The target is a TfoX N-terminal domain-containing protein from the FCB group.

Target sequence: MAADGSLTRRVRAALAHIPQVEEKAMFGGRVFMVNGKMCMSVGHDRLMCRVDPAIHESVLERNGCRTVVMGGRSYRGYVYVNEAGLATREDFDYWVGLALGNNAKAKPSARRRPK

Starting minibinder: MSKEERLERLLEILREFIPYMENKGADEPSSELKDAFNNLSAKDQDLIKAAMLEYFSGDGDGFEFLREYFNQ

All structures and binding outcomes here are computed predictions, not measurements.

## Trial 1: K24G+S31A+L53F

Binder L53, in helix 3, rests against target M70, Y75 and Y78, while binder K24 and S31 have no lasting target contacts. Predicted binding is about the same, so the starting design remains the current lead. F53 additionally reaches target M26, M38 and M48, and the G24 backbone hydrogen-bonds to target R30. Contacts lost elsewhere may offset these gains.

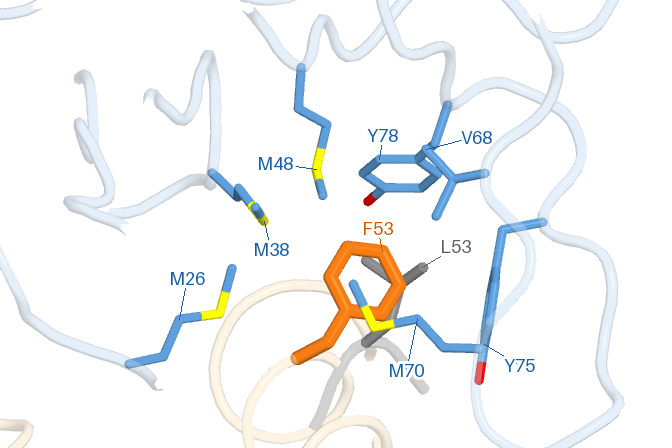
L53F with target M26, M38, M48, M70, Y75 and Y78, showing the old side chain in gray, the new in orange and target residues in blue. Only one of the repeated predictions is pictured each time, with dashes for its possible hydrogen bonds; the text follows the consensus of the predictions, so the two can differ.

## Trial 2: P29F+F37L+G58R

Binder F37, in helix 2, leans on target F27. Loop residues P29 and G58 only graze target A25 and K107–A110, respectively. The variant scores below the current lead. F29 and L37 both meet target F27 and R58 meets S109, but binder Y55 loses its packing with target A110. A smaller residue 37 or a less flexible loop at 58 could be responsible.

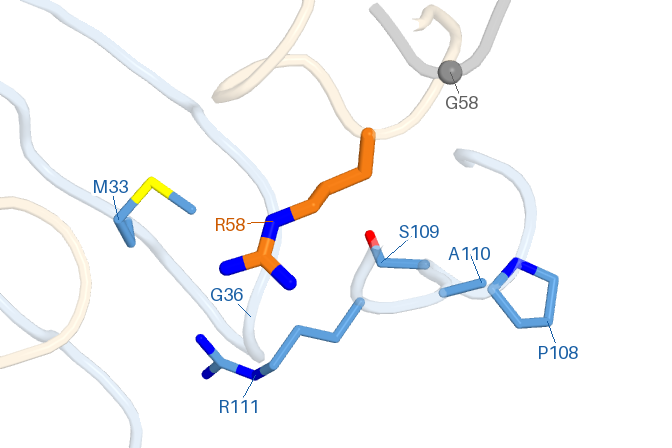
G58R beside target P108, S109 and A110.

## Trial 3: P29I+K49W+L53Y

Binder K49 spans target F27 and M70, L53 contacts M70, Y75 and Y78, and P29 skims A25. The combination is predicted to diminish binding. I29 and W49 both press against target M26 and F27, and Y53 adds M38. Binder M52 loses its hold on M26 and F27, suggesting that the larger side chains displace an existing contact.

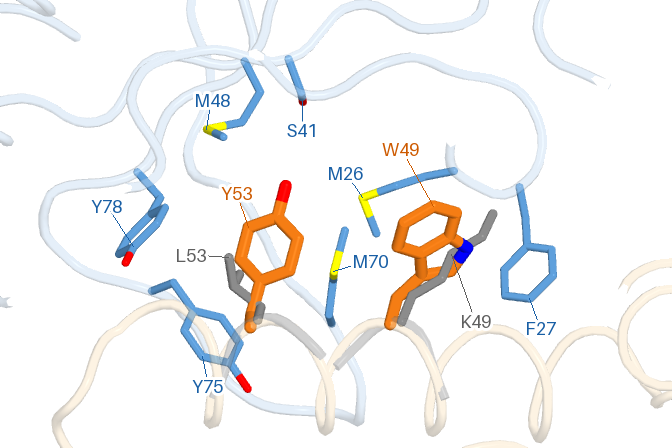
L53Y and K49W among target M26, F27, M70, Y75 and Y78.

## Trial 4: L53Y+Y55V+F65E

Besides L53 in its methionine and tyrosine patch, this changes binder Y55, which lies along target A110 and R111 with a backbone hydrogen bond to A110, and F65, which covers target G71 and R73. Predicted binding is weaker. Y53 contacts target M48 and M70 but neither tyrosine, and V55 only brushes S109. E65 forms a salt bridge with target R73, apparently too little to repay the lost packing.

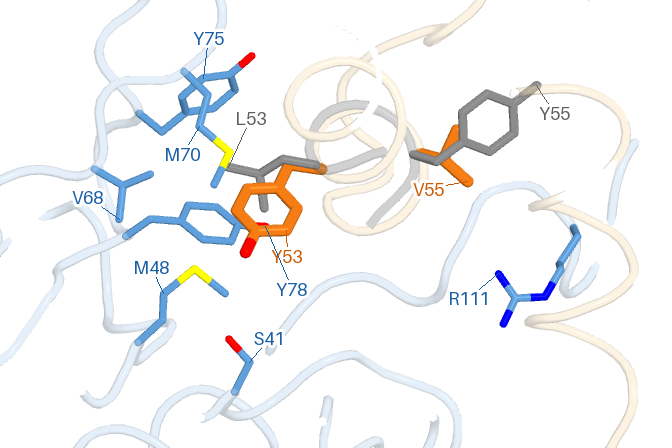
L53Y and Y55V with target M48, M70, Y75, Y78 and R111.

## Trial 5: E54K+G60V+Y69L

Binder E54 forms a salt bridge with target R73 and a hydrogen bond with Y75. G60 and Y69 make glancing contact with target A110 and G71, respectively. The set is computed to be strongly unfavorable. K54 still lies against Y75 but loses both polar interactions, while V60 and L69 offer little contact. Placing a positive charge near the target arginine is a plausible cause.

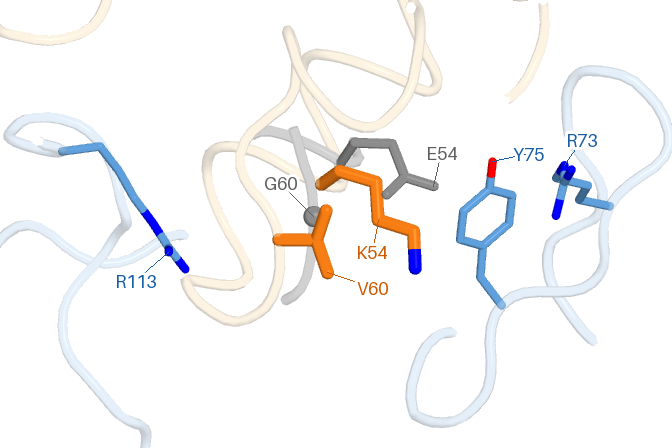
E54K and G60V with target R73, Y75 and R113.

## Trial 6: R15Q+D46S+A50F

Binder D46 and A50 both sit against target M70, and D46 hydrogen-bonds to the G71 backbone. Binder R15 has no stable contact. The design scores far below the current lead. F50 reaches target M70 and Y75, but S46 hardly meets M70, the binder shifts, and its E54 loses the bonds to R73 and Y75. The ring may be too large for alanine's place.

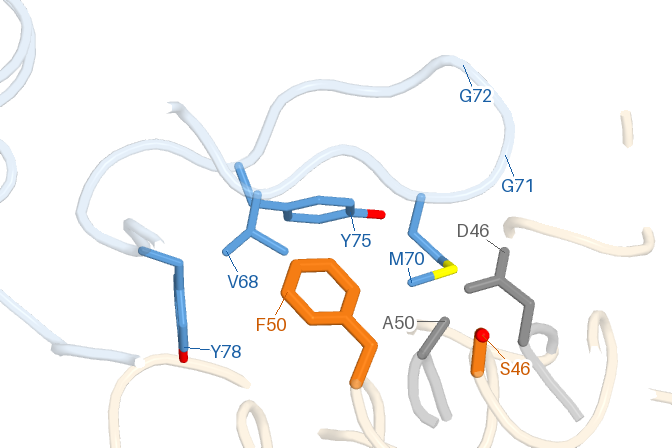
A50F and D46S near target M70, G71 and Y75.

## Trial 7: E22D+F37Y+L47A

Binder E22 lightly touches target A110–R112, F37 rests on F27, and L47 grazes G71. These edits are predicted to diminish binding. D22 now brushes target K24, Y37 and A47 keep the same partners, and binder F56 loses a backbone hydrogen bond to target R50. Such small contact changes do not clearly explain the result.

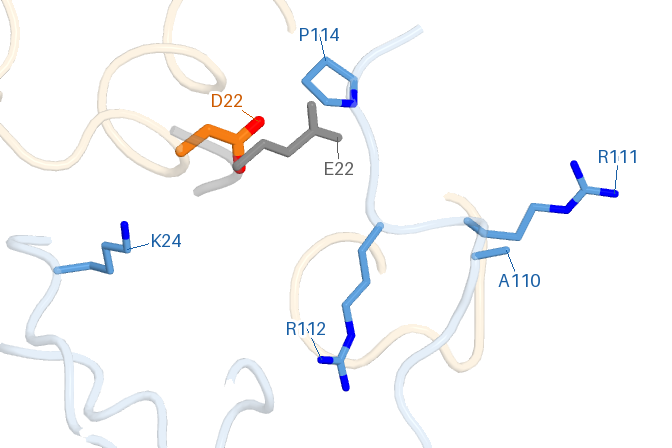
E22D with target K24, A110, R111 and R112.

## Trial 8: P29D+A50R+F63Y

Binder P29 skims target A25, A50 abuts M70, and F63 has no regular partner. Predicted binding is much weaker. The complex cannot be modelled with confidence, so new contacts are unknown. A long cation at the snug position 50, or an acid at 29 near the target's nonpolar F27 loop, might disrupt the fit.

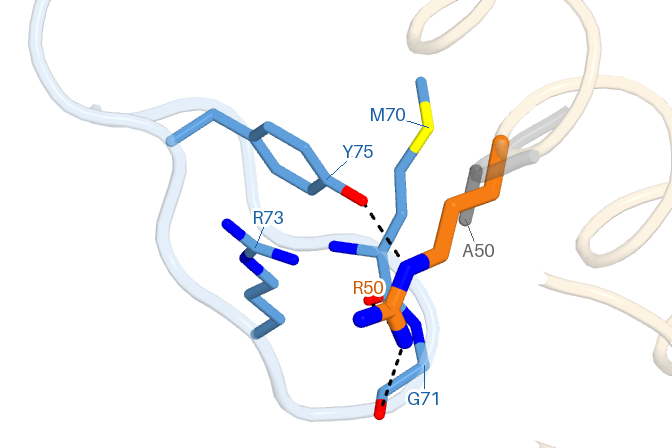
A50R with target M70, G71, R73 and Y75.

## Trial 9: A26T+P29L+M52E

Binder M52 lies against target M26 and F27. In the loop after helix 1, binder A26 makes no lasting contact and P29 only skims target A25. This combination is predicted to boost binding, and it becomes the current lead.

E52 retains methionine's packing and adds a hydrogen bond to the target F27 backbone. L29 nestles against target A25 and F27, while T26 grazes E23 and R30. Binder I13 and L33 also close around F27. Enclosing the ring while bonding to its backbone probably helps, though no edit can be credited alone.

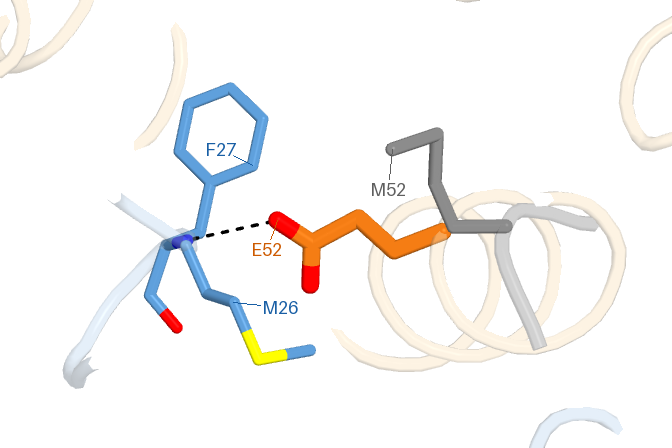
M52E beside target M26 and F27.

## Trial 10: M21Y+L53D+F63Y

In the current lead, binder L53 contacts target M38, Y75 and Y78, the M21 backbone hydrogen-bonds to target K24, and F63 has no stable partner. The variant is computed to be highly unfavorable. The binder shifts, with D53 forming a salt bridge to target R46 and a hydrogen bond to Y80. Y21 lies against target K24, and Y63 remains unengaged. A charge seems poorly suited to the nonpolar patch at 53, even when it finds partners.

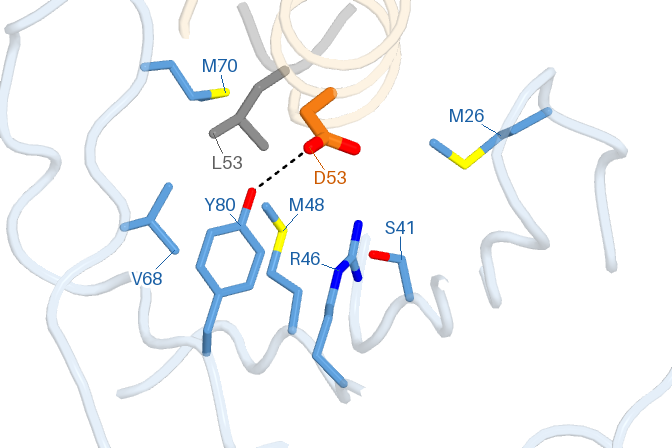
L53D with target R46, M48, M70 and Y80.

## Trial 11: E22G+E54M+E64Q

Of these binder glutamates, E54 bonds to target R73 and Y75, E22 brushes K24, and E64 has no steady contact. The design scores about level with the current lead and is not kept. M54 lies along target R73, which loses its salt bridges to both binder 54 and E68. The other two positions change little. The acid at 54 therefore looks dispensable, and trial 5 may reflect the added positive charge or its accompanying edits.

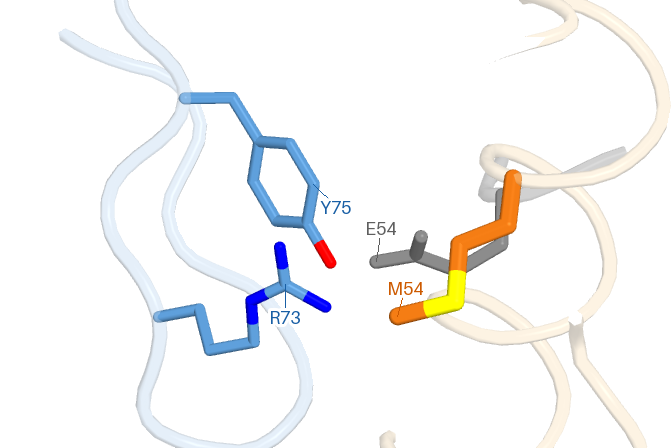
E54M beside target R73 and Y75.

## Trial 12: D27F+I48Y+F56W

Binder F56 sits among target K24, M26, V31, M33 and M38. I48 contacts target F27, and D27 grazes A25. Predicted binding is weaker. W56 loses M38 but gains a backbone hydrogen bond to target S109, and the binder's new F27 meets target E23 and R30. Y48 scarcely reaches target F27, and binder I13 loses it, so a looser enclosure of that ring may be the cost.

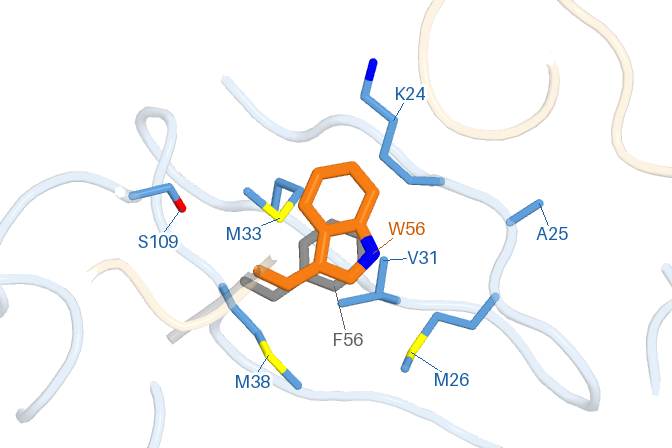
F56W among target K24, M26, V31, M33, M38 and S109.

## Trial 13: D46V+S57F+F63W

Binder D46 engages target M70 and the G71 backbone, the S57 backbone hydrogen-bonds to R50, and F63 has no regular contact. The result scores far below the current lead. V46 keeps only M70, F57 lies against target Y75 and Y78 without the R50 bond, and W63 finds no partner. Lost hydrogen bonds and crowding at 57 are possible reasons.

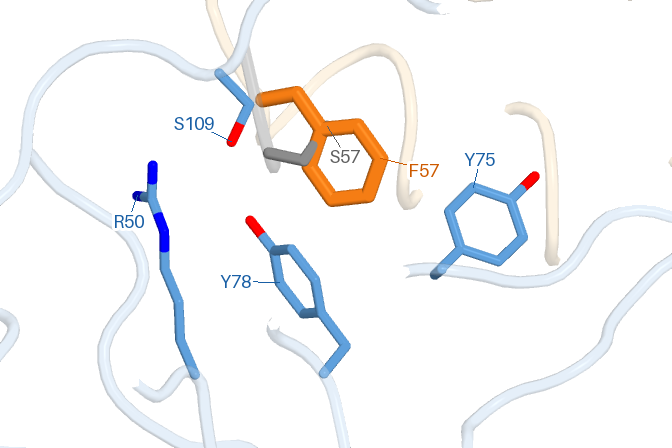
S57F with target R50, Y75 and Y78.

## Trial 14: K49Q+L53F+D59E

Binder K49 touches target M70 but lies near the similarly charged R46. L53 contacts target M38, Y75 and Y78, and D59 only just reaches Y78. The edits are computed to be favorable, and this design becomes the current lead.

Q49 removes the like-charge pairing and hydrogen-bonds to the target F27 backbone. F53 adds target M48 and M70. The longer E59 lies against both target tyrosines, hydrogen-bonds to Y78 and forms a salt bridge with K107. L53F also appeared in trial 1 without a net gain, so any benefit from it may depend on the surrounding edits.

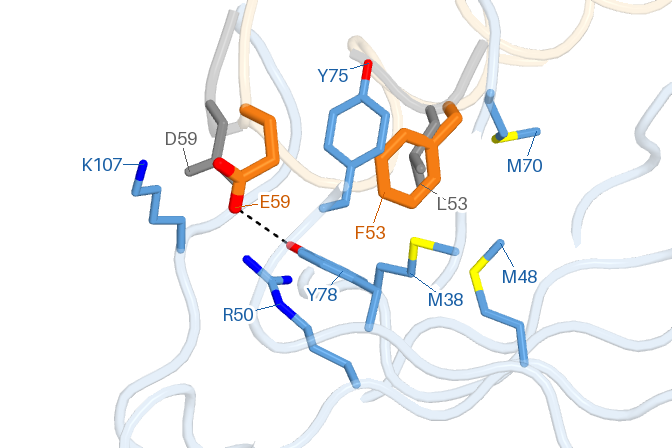
L53F and D59E with target M38, M48, M70, Y75, Y78 and K107.

## Trial 15: I18M+E22D+K43E

Binder E22 now forms a salt bridge with target R112, while I18 and K43 have no persistent contacts. Predicted binding is essentially unchanged, and the current lead stays. D22 loses the bridge and only grazes target K24, M18 meets R112, and E43 remains free. Either the new packing compensates or the bridge contributes little.

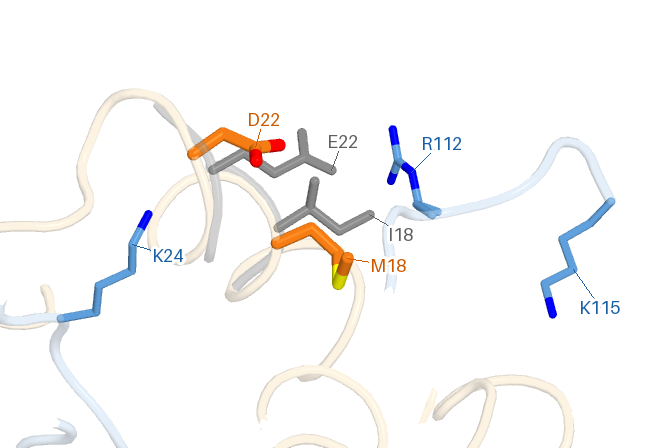
E22D and I18M with target K24, R112 and K115.

## Trial 16: F17Y+L29E+A50K

Binder F17 covers target A25, M26 and F27, L29 contacts A25 and F27, and A50 abuts M70. The set is predicted to diminish binding sharply. Y17 hydrogen-bonds to the target M26 backbone but loses A25, and E29 has no stable contact. K50 hydrogen-bonds to target Y75 but approaches the positive R73. Lost nonpolar cover and charge repulsion could both contribute, as suspected in trial 8.

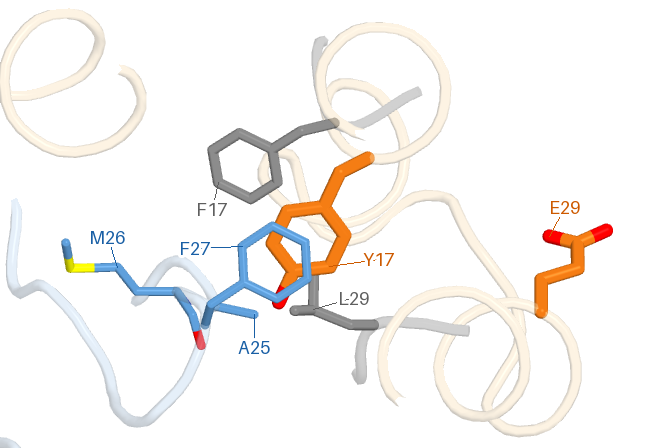
F17Y and L29E beside target A25, M26 and F27.

## Trial 17: I18M+E22D+F63V

Binder E22 pairs with target R112, F63 rests on K115, and I18 has no regular partner. The variant scores about the same as the current lead, which is retained. D22 merely brushes target K24, and neither M18 nor V63 holds a contact. With nothing replacing them at R112 or K115, these interactions near the target's C-terminus appear to matter little.

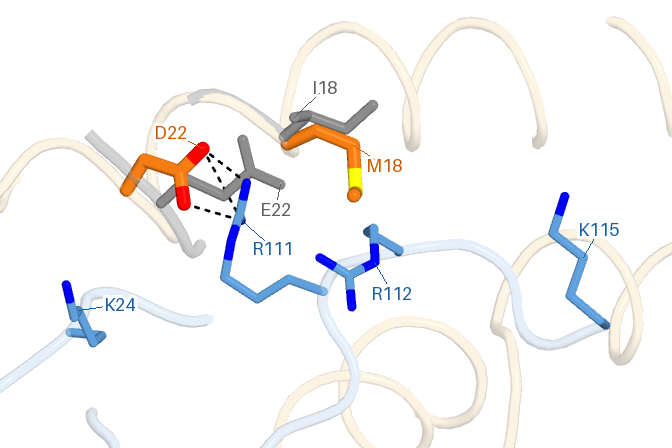
E22D and I18M with target K24, R111, R112 and K115.

## Trial 18: E22D+A50G+G62P

Binder A50 sits against target M70, E22 pairs with R112, and G62 has no lasting contact. The edits are computed to be roughly neutral and are not adopted. G50 hardly touches M70, D22 again grazes target K24, and P62 stays unengaged. Binder D46 loses target M70 and G71, while F65 and Y69 pick them up. Position 50 seems to tolerate shrinking better than growing.

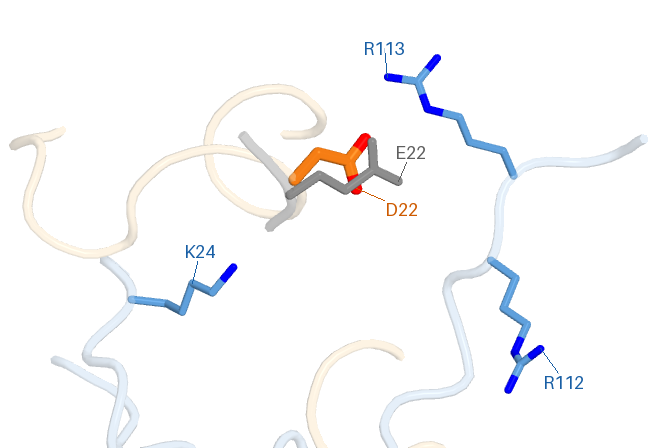
E22D with target K24, R112 and R113.

## The final design

The best design is that of trial 14, carrying A26T+P29L+M52E+K49Q+L53F+D59E. Its predicted binding is much stronger than the starting design's, and its interface is modelled with confidence.

Final sequence: MSKEERLERLLEILREFIPYMENKGTDELSSELKDAFNNLSAKDQDLIQAAEFEYFSGEGDGFEFLREYFNQ

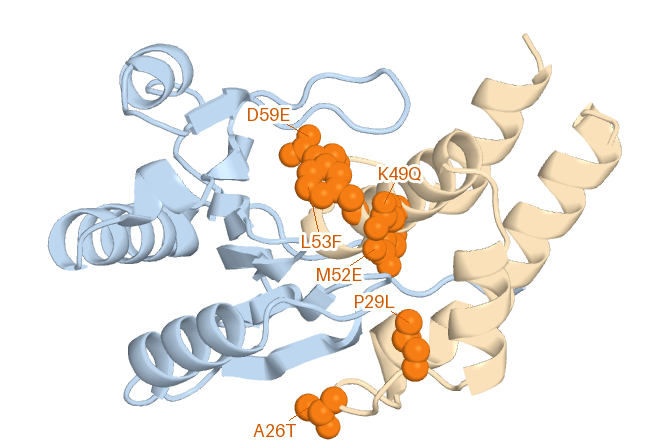
The final complex, with the target pale blue, the binder pale orange and side chains changed from the start as orange spheres.

## What this target wants

Because edits came in groups, preferences at single positions are inferences. The predictions favor enclosing target F27 with nonpolar side chains, here binder I13, F17, L29, L33, F37 and I48, while Q49 and E52 hydrogen-bond to its backbone. Simply adding bulk is not enough: at 29, only leucine appears in an improved design.

They also favor phenylalanine at binder 53, against target M38, M48, M70, Y75 and Y78, and at 56, against M26, V31 and M33. Glutamate at 59 reaches target Y78 and K107, while D46, Y55 and S57 supply hydrogen bonds involving backbone atoms. Binder 50 is best kept small, and 54 can be glutamate or methionine.

The predictions argue against acids at binder 29, tyrosine or aspartate at 53, large side chains at 50 or 57, and positive charges at 49, 50 or 54, near target R46 and R73. Binder contacts with target R112 and K115 appear optional.